The surface covered by this antibody Fv belonged to a helix-turn-helix protein from Promicromonospora. It ran from a loop near the target's N-terminus across a helical face where charged side chains lay among hydrophobic ones. The structures and outcomes that follow all came from computation, so experiments might tell a different story.

Target sequence: MSDGQLRRMTGSEVWCAREALGLERSDLGRLLGNRAEIVRDWERGKLNVPFRVREQMDELEAITAKEVERLTADLRQMPQPVVVVYSDKEPQPPAVARFGVRWWRTVAARAAGNVPGTRIGTTSEIDSIGHES

Starting Fv: VH: QVQLQESGAEVMKPGASVKISCKATGYTLTSYIIEWVKQRPGHGLEWIGEIYPADGETYYNEKFKGKATFTADTSSNTAYMQLSSLTSEDSAVYYCARGRSFIDYWGQGTTLTVSS VL: DIELTQSPATLSVTPGDSVSLSCRASQSVLPLLHWYQQKSHESPRLLIKYANKLESGIPSRFSGSGSGTDFTLSINSVETEDFGMYFCQQTLILPFTFGGGTKLEIK

A model of the two together, with the target as the first chain:
């Protein structure tokens, strides 16, 4: 089977993939070693998307899918499944700090969709629920 | 049978220019990125930059801007790197290499010696 | 520039030993870290891509692990053909960079 020609992502493909991952332009820029305005210019068609970005975006999706899979498995083992999410103003686990709080909400939402009855909340919200239960 | 065949060793004088060729066989040049890497004893491996033969776009390590120039000739399935204004610091082994992210095939290397 | 620090600089072993080589990045490179072997008078050869994916045709005694900033190449039961230099490379942030290498030599 032929490999075919090497093909760039379109700006729209980058934009859709970034939004599906829950990454801000600044988060994607930081993760890929580019300024946010470079990501914007890719998405708006002002700059060609480098050929390498397709593989980088595919790898980010693979990391995200693996994290969703791991979180789904953890939630299935919990009698009362719950996921903690974070604001920018509070301490975050290393993975959340690395990829961003919006990315983590995307992971949480996907995993909760896999495990009916899962509750999502901040630490204080979850503490309040636990006291009432 | 993917192979990258580089041009032979060169001995050059300071101030000259040299053009190293990298002929690809076993695949179509436009299907991959061509990377250029410098290796000197004591300085390890340095990424010079890359060319996307499919559209001719190039990216250079800032250290090599103005020093290295990449081109590709898709009709001969060959990539080129020109080094200009040679100095003794340019004496090294130069590799061309193929990849899309990681490098899966390397040329045999071209030894460049710059001496007065 | 992302600095990749490999340790140890030299590792002397007897064939049959199991070894681990370290590569530490100055900032996160995700799993966009690759390992190459270079034997004396040869070009580098790809061993591991994306931190832990074995390249086709590479013996299963080689494996990779790690993410973010800390990466390890492991060789289970070193064979005489494994002696040489090992380099890590990051391909996340321009300019791409290589580690300084680890020399694996016979004791």
């Amino acid at each position: 089977m032929s490999d075919g020609q090497l093909r760039r992502m379109t700006g729209s493909e980058v934009w859709c993939a970034r939004e599906a991952l829950g990454l801000e332009r600044s988060d994607l820029g930081r993760l890929l070693g580019n300024r946010a305005e470079i990501v914007r210019d890719w998405e708006r068609g002002k700059l060609n998307v480098p050929f390498r970005v397709r593989e980088q975006m595919d790898e980010l999706e693979a990391i995200t899918a693996k994290e969703v899979e791991r979180l789904t498995a953890d939630l299935r083992q919990m009698p009362q499944p719950v996921v903690v999410v974070y604001s920018d103003k509070e301490p975050q686990p290393p993975a959340v700090a690395r990829f961003g709080v919006r990315w983590w909400r995307t992971v949480a939402a996907r995993a909760a969709g896999n495990v009916p009855g899962t509750r999502i909340g901040t630490t204080s919200e979850i503490d309040s629920i636990g006291h009432e239960s | 049978q993917v192979q990258l065949q580089e041009s032979g060793a060169e001995v050059m004088k300071p101030g000259a220019s040299v053009k190293i060729s990298c002929k690809a066989t076993g695949y179509t040049l436009t299907s991959y990125i061509i990377e250029w890497v410098k290796q000197r004893p004591g300085h390890g491996l340095e990424w010079i930059g890359e060319i996307y033969p499919a559209d001719g776009e190039t990216y250079y390590n800032e250290k090599f801007k103005g020093k290295a120039t990449f081109t590709a000739d898709t009709s001969s399935n060959t990539a080129y790197m020109q080094l200009s204004s040679l100095t003794s610091e340019d004496s090294a082994v130069y590799y061309c290499a193929r990849g899309r992210s990681f490098i899966d095939y390397w040329g045999q290397g071209t030894t460049l010696t710059v001496s007065s | 520039d992302i600095e990749l620090t490999q340790s140890p600089a030299t590792l002397s072993v007897t064939p049959g030993d199991s070894v681990s080589l370290s590569c530490r990045a100055s900032q996160s490179v995700l799993p966009l870290l690759h390992w190459y072997q270079q034997k004396s008078h040869e070009s580098p050869r790809l061993l591991i891509k994306y931190a832990n994916k074995l390249e086709s045709g590479i013996p299963s005694r080689f494996s990779g692990s790690g993410s973010g900033t800390d990466f390890t190449l492991s060789i289970n039961s070193v064979e005489t053909e494994d002696f040489g230099m090992y380099f890590c490379q990051q391909t996340l942030i321009l300019p791409f960079t290589f580690g300084g290498g680890t020399k694996l030599e016979i004791k």

Residues were numbered sequentially along each chain. At the outset, VH lay against the target's D3, L6, R8, F51 and R52, while VL covered the helix bearing Q56, E59, L60 and I63. Each candidate was compared with the working design, the best one found up to that point.

The first candidate, VL S28D in CDR-L1, was predicted to be helpful. Serine had only grazed the target's R98, whereas aspartate formed a salt bridge with it, probably turning a marginal position into a useful charge pair. The mutation entered the working design.

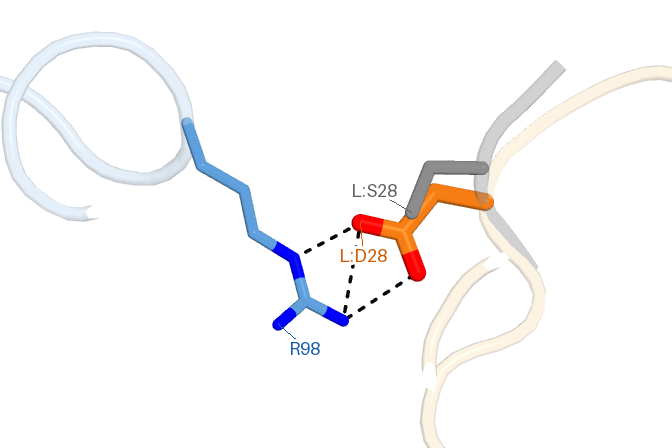
VL S28D beside target R98, with the old side chain in gray, the new one in orange and target residues in blue. The close-ups each come from a single predicted structure, whose polar contacts are dashed; only those that persist from model to model count as bonds in the text.

VL P31T, in the same loop, was predicted to be harmless. Proline had rested on the target's I63. Threonine kept that contact and added packing and a hydrogen bond with E59, but this brought no net gain, and proline stayed.

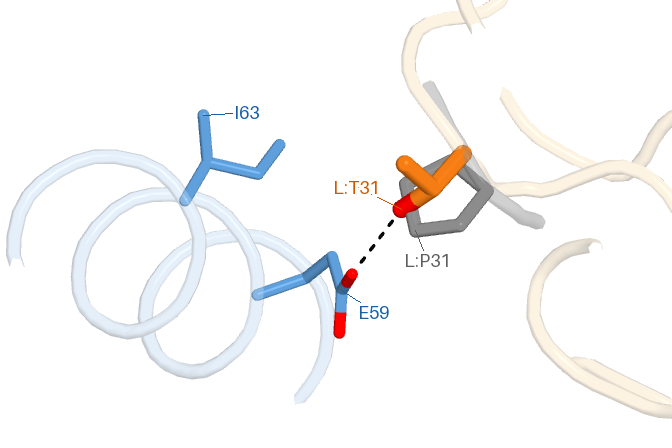
VL P31T with target E59 and I63.

VH E57T in CDR-H2 also came out as harmless in the prediction. A salt bridge to the target's R8 became a hydrogen bond, suggesting that a neutral polar partner sufficed, perhaps because VH D55 also paired with that arginine. The working design kept glutamate.

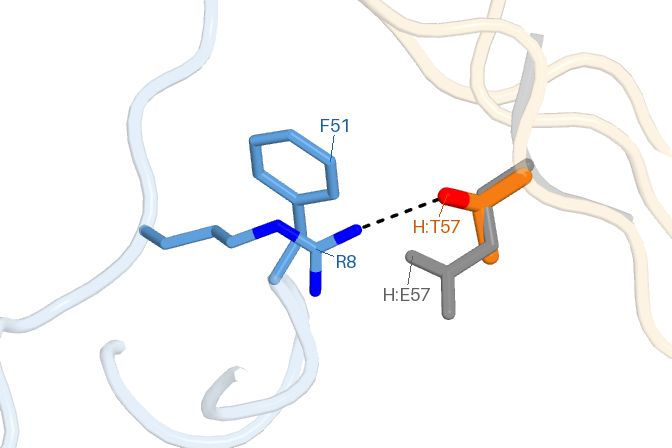
VH E57T with target R8 and F51.

For VH S31I/R100E, the prediction was very harmful. S31 in CDR-H1 had skirted the target's G4, Q5 and L6, while R100 in CDR-H3 had packed against L6 and hydrogen-bonded to the G4 backbone. The candidate could not be placed reliably on the target, so there were no new contacts to read and no way to divide the blame. Both mutations were dropped.

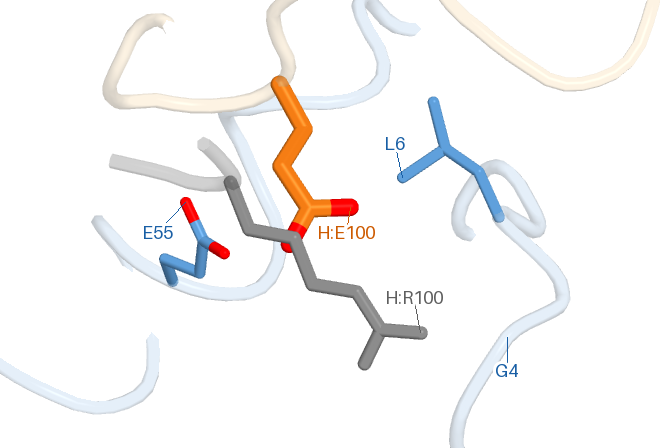
VH R100E with target G4, L6 and E55.

VH Y52V in CDR-H2 was predicted to make no difference. Valine leaned on the target's F51 as tyrosine had, implying that this contact did not need an aromatic ring. It was not adopted.

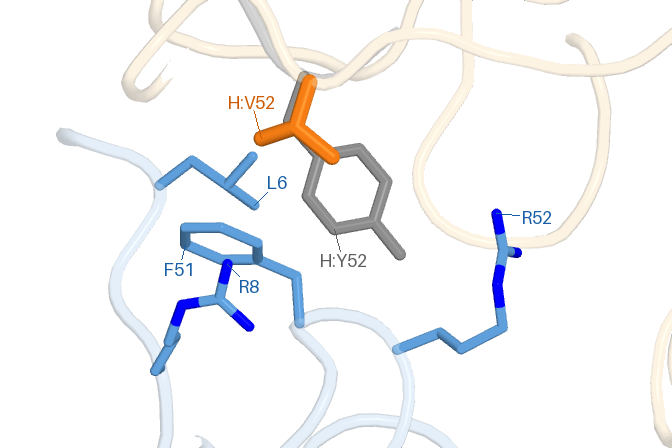
VH Y52V with target L6, R8, F51 and R52.

VL L30I in CDR-L1 was predicted to be harmful. Leucine had nestled among the target's L60, I63 and F99. Isoleucine reached the target's L31 but lost F99, and VL Y50 lost its packing on E59. Branching closer to the backbone apparently suited this hydrophobic patch less well, so leucine remained.

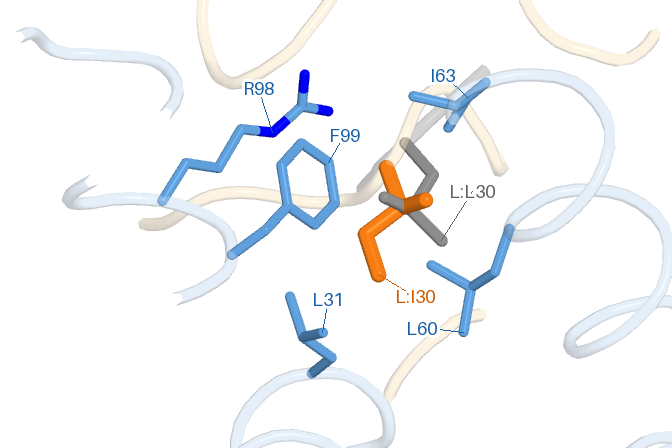
VL L30I with target L31, L60, I63, R98 and F99.

The opposite exchange in CDR-L3, VL I93L, was likewise modelled as harmful. Both side chains lay against the target's G33, although VL L32 lost its contact with E59. The local contacts offered little explanation, and isoleucine was retained.

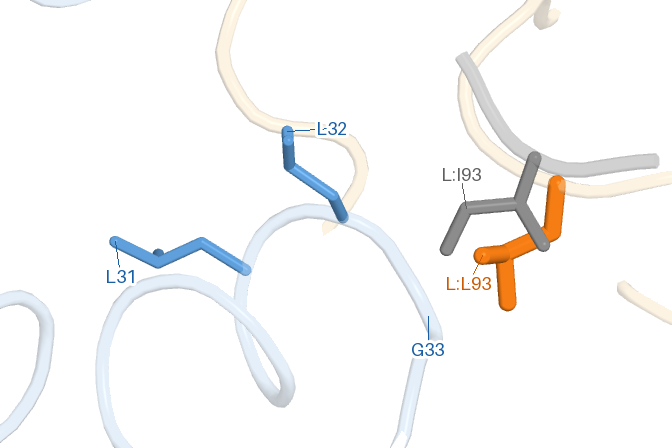
VL I93L with target L31, L32 and G33.

Next came VH A54S with VL P31T, a pair predicted to be helpful. The CDR-H2 alanine had brushed the target's Q5, and serine brushed F51 instead. Threonine traded proline's packing on I63 for a hydrogen bond to E59. Elsewhere, VL L94 met the target's R52, and VH D55 came off F51. P31T alone had changed nothing and A54S was never tried alone, so the gain could have come from the serine or from the combination. Both were carried forward.

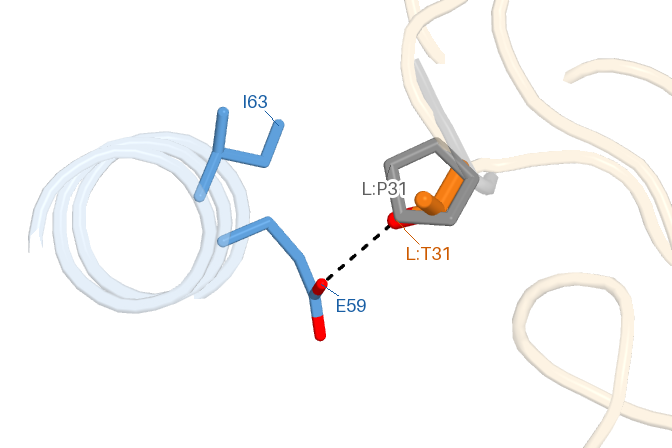
VL P31T with target E59 and I63.

VH I33Y/Y52A was predicted to be harmless. In CDR-H1, isoleucine had barely reached the target's L6 and F51, whereas tyrosine packed against these and R52 and hydrogen-bonded to the R52 backbone. Alanine at VH 52 kept the F51 contact but gave up R8, and VL L94 left R52. The richer contacts around VH 33 did not add up to a better candidate, and the pair was set aside.

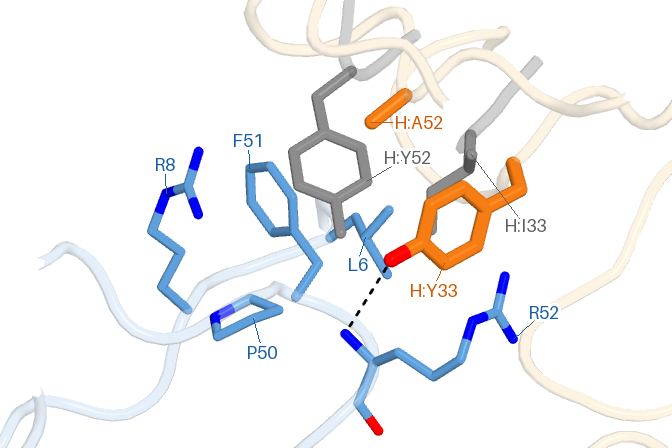
VH I33Y/Y52A with target L6, R8, P50, F51 and R52.

VH Y52I together with VL L30P was predicted to be severely harmful. The tyrosine had touched the target's R8 and F51, and the leucine had covered L60, I63 and F99, but the new candidate yielded no trustworthy binding arrangement. Proline, being short and restricting the backbone, was a plausible culprit, though neither mutation was isolated. Neither was kept.

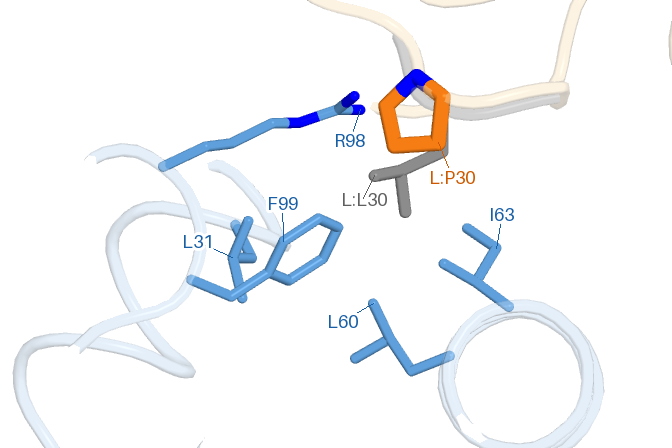
VL L30P with target L31, L60, I63, R98 and F99.

The model found VH Y32V, in CDR-H1, harmless. Both residues made only glancing contact with the target's L6. Salt bridges appeared from VH R100 to the target's E55 and from VL K53 to E59, yet they brought no overall benefit, and tyrosine stayed.

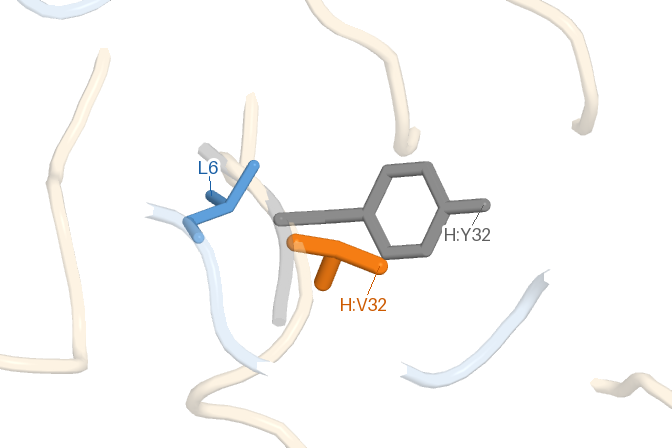
VH Y32V with target L6.

Next door, VH S31G was predicted to be neutral. Serine's hydrogen bond to the backbone of the target's G4 gave way to one between the glycine backbone and that of L6. One bond seemingly compensated for the other, and the working design stood.

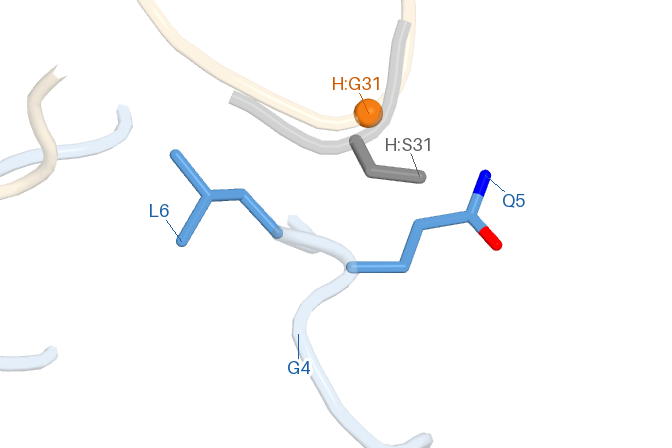
VH S31G with target G4, Q5 and L6.

With VL L92F in CDR-L3, the predicted effect was strongly harmful. Leucine had packed against the target's Q56 and hydrogen-bonded to it through the backbone. Phenylalanine preserved both interactions and also reached the target's L31 and L32. The contacts did not explain so large a setback, though the rigid ring may have been too bulky. It was rejected.

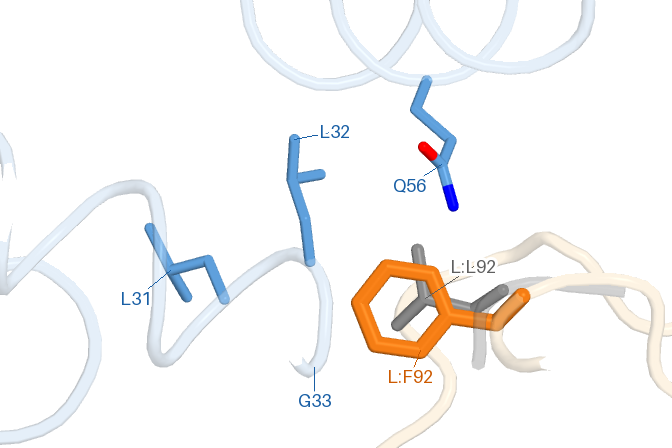
VL L92F with target L31, L32, G33 and Q56.

VH Y52A on its own was predicted to be helpful. Alanine gave up tyrosine's contact with the target's R8 but still touched F51, and VH I33 now packed against F51 too. Removing the ring may have let CDR-H1 settle closer, although the earlier reduction to valine had brought no such benefit. The result also suggested that I33Y had cancelled this gain in the paired candidate. Alanine joined the working design.

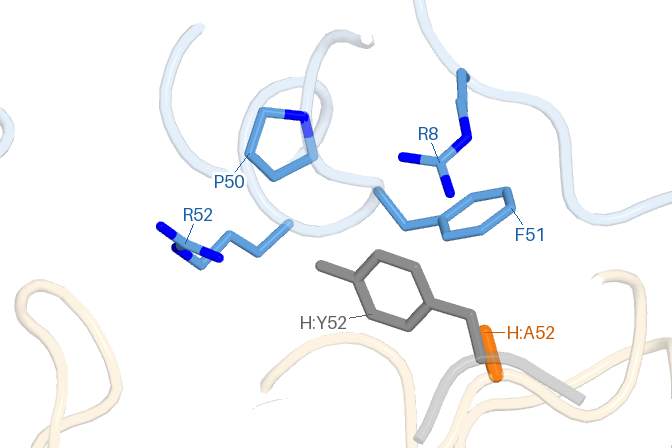
VH Y52A with target R8, P50, F51 and R52.

The reversion VL D28S was predicted to be harmful. The salt bridge to the target's R98 dwindled to a faint contact, and small gains at VH S31 and VL L92 did not make up for it. This supported the value of the charge pair in a second background, and aspartate stayed.

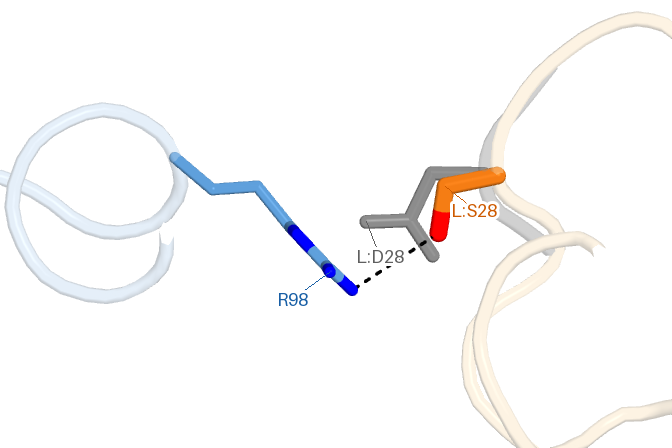
VL D28S with target R98.

VH I33F was also harmful by prediction. Isoleucine had packed against the target's L6 and F51, and phenylalanine extended this to R52. Meanwhile VH S101 exchanged its packing on E55 for a backbone hydrogen bond. As with tyrosine, an aromatic ring here touched more without helping, possibly because it crowded nearby CDR-H3. Isoleucine was kept.

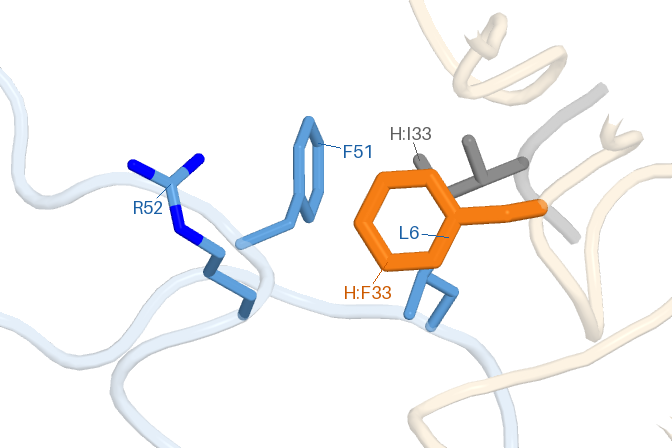
VH I33F with target L6, F51 and R52.

Taken alone, VH R100E was predicted to be harmful. Arginine's hydrogen bond to the target's G4 backbone and its packing on L6 disappeared, and glutamate sat near the like-charged E55. VH S101 also lost its packing on E55. Repulsion and lost contacts probably both mattered, and may have contributed to the larger setback with S31I/R100E. Arginine remained.

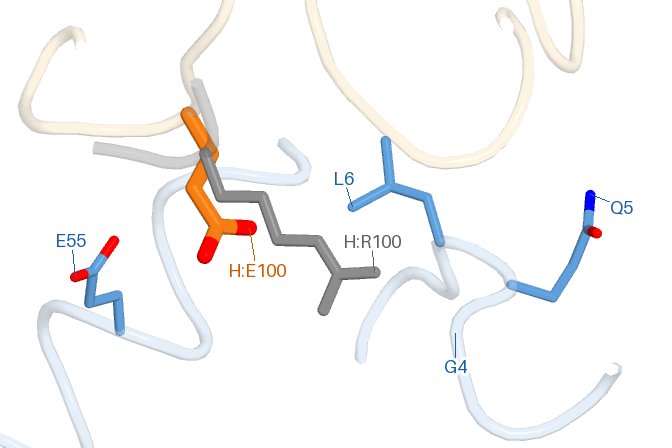
VH R100E with target G4, Q5, L6 and E55.

The best design overall was therefore the one reached with VH Y52A, carrying VH Y52A/A54S and VL S28D/P31T. It was predicted to be far better than the start, with a confidently modelled interface.

Final Fv: VH: QVQLQESGAEVMKPGASVKISCKATGYTLTSYIIEWVKQRPGHGLEWIGEIAPSDGETYYNEKFKGKATFTADTSSNTAYMQLSSLTSEDSAVYYCARGRSFIDYWGQGTTLTVSS VL: DIELTQSPATLSVTPGDSVSLSCRASQDVLTLLHWYQQKSHESPRLLIKYANKLESGIPSRFSGSGSGTDFTLSINSVETEDFGMYFCQQTLILPFTFGGGTKLEIK

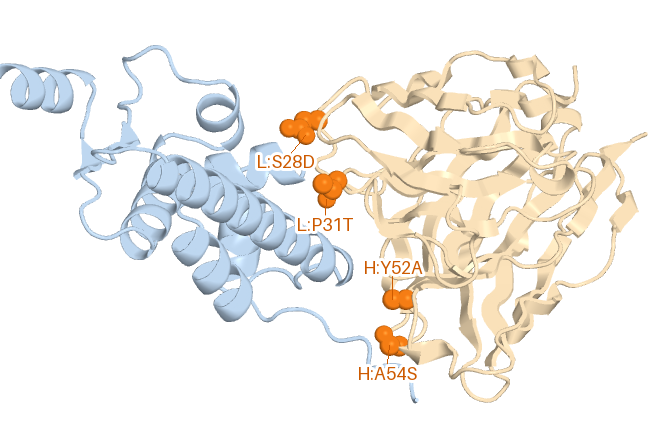
The final complex, with the target in pale blue, the binder in pale orange and side chains that differ from the start as orange spheres.

What the predictions favored on this target was complementary charge around well-fitted aliphatic side chains. Aspartate at VL 28 suited the target's R98, and arginine at VH 100 suited the space by G4, L6 and E55. VH D55 and E57 paired with the target's R8, though threonine could replace the glutamate. VL T31 and Y50 supplied hydrogen bonds to the target's E59 and E55, while VL L94 and F96 lay against R52.

For packing, the predictions favored leucine at VL 30 against the target's L60, I63 and F99, leucine at VL 92 against Q56, and isoleucine at VL 93 over G33. Around the target's F51, they preferred isoleucine at VH 33 with a small alanine at VH 52. VH 31 and 32 tolerated smaller residues. The changes to avoid were glutamate at VH 100, loss of the acid at VL 28, aromatic rings at VH 33 or VL 92, and even the modest exchange of leucine and isoleucine at VL 30 or 93.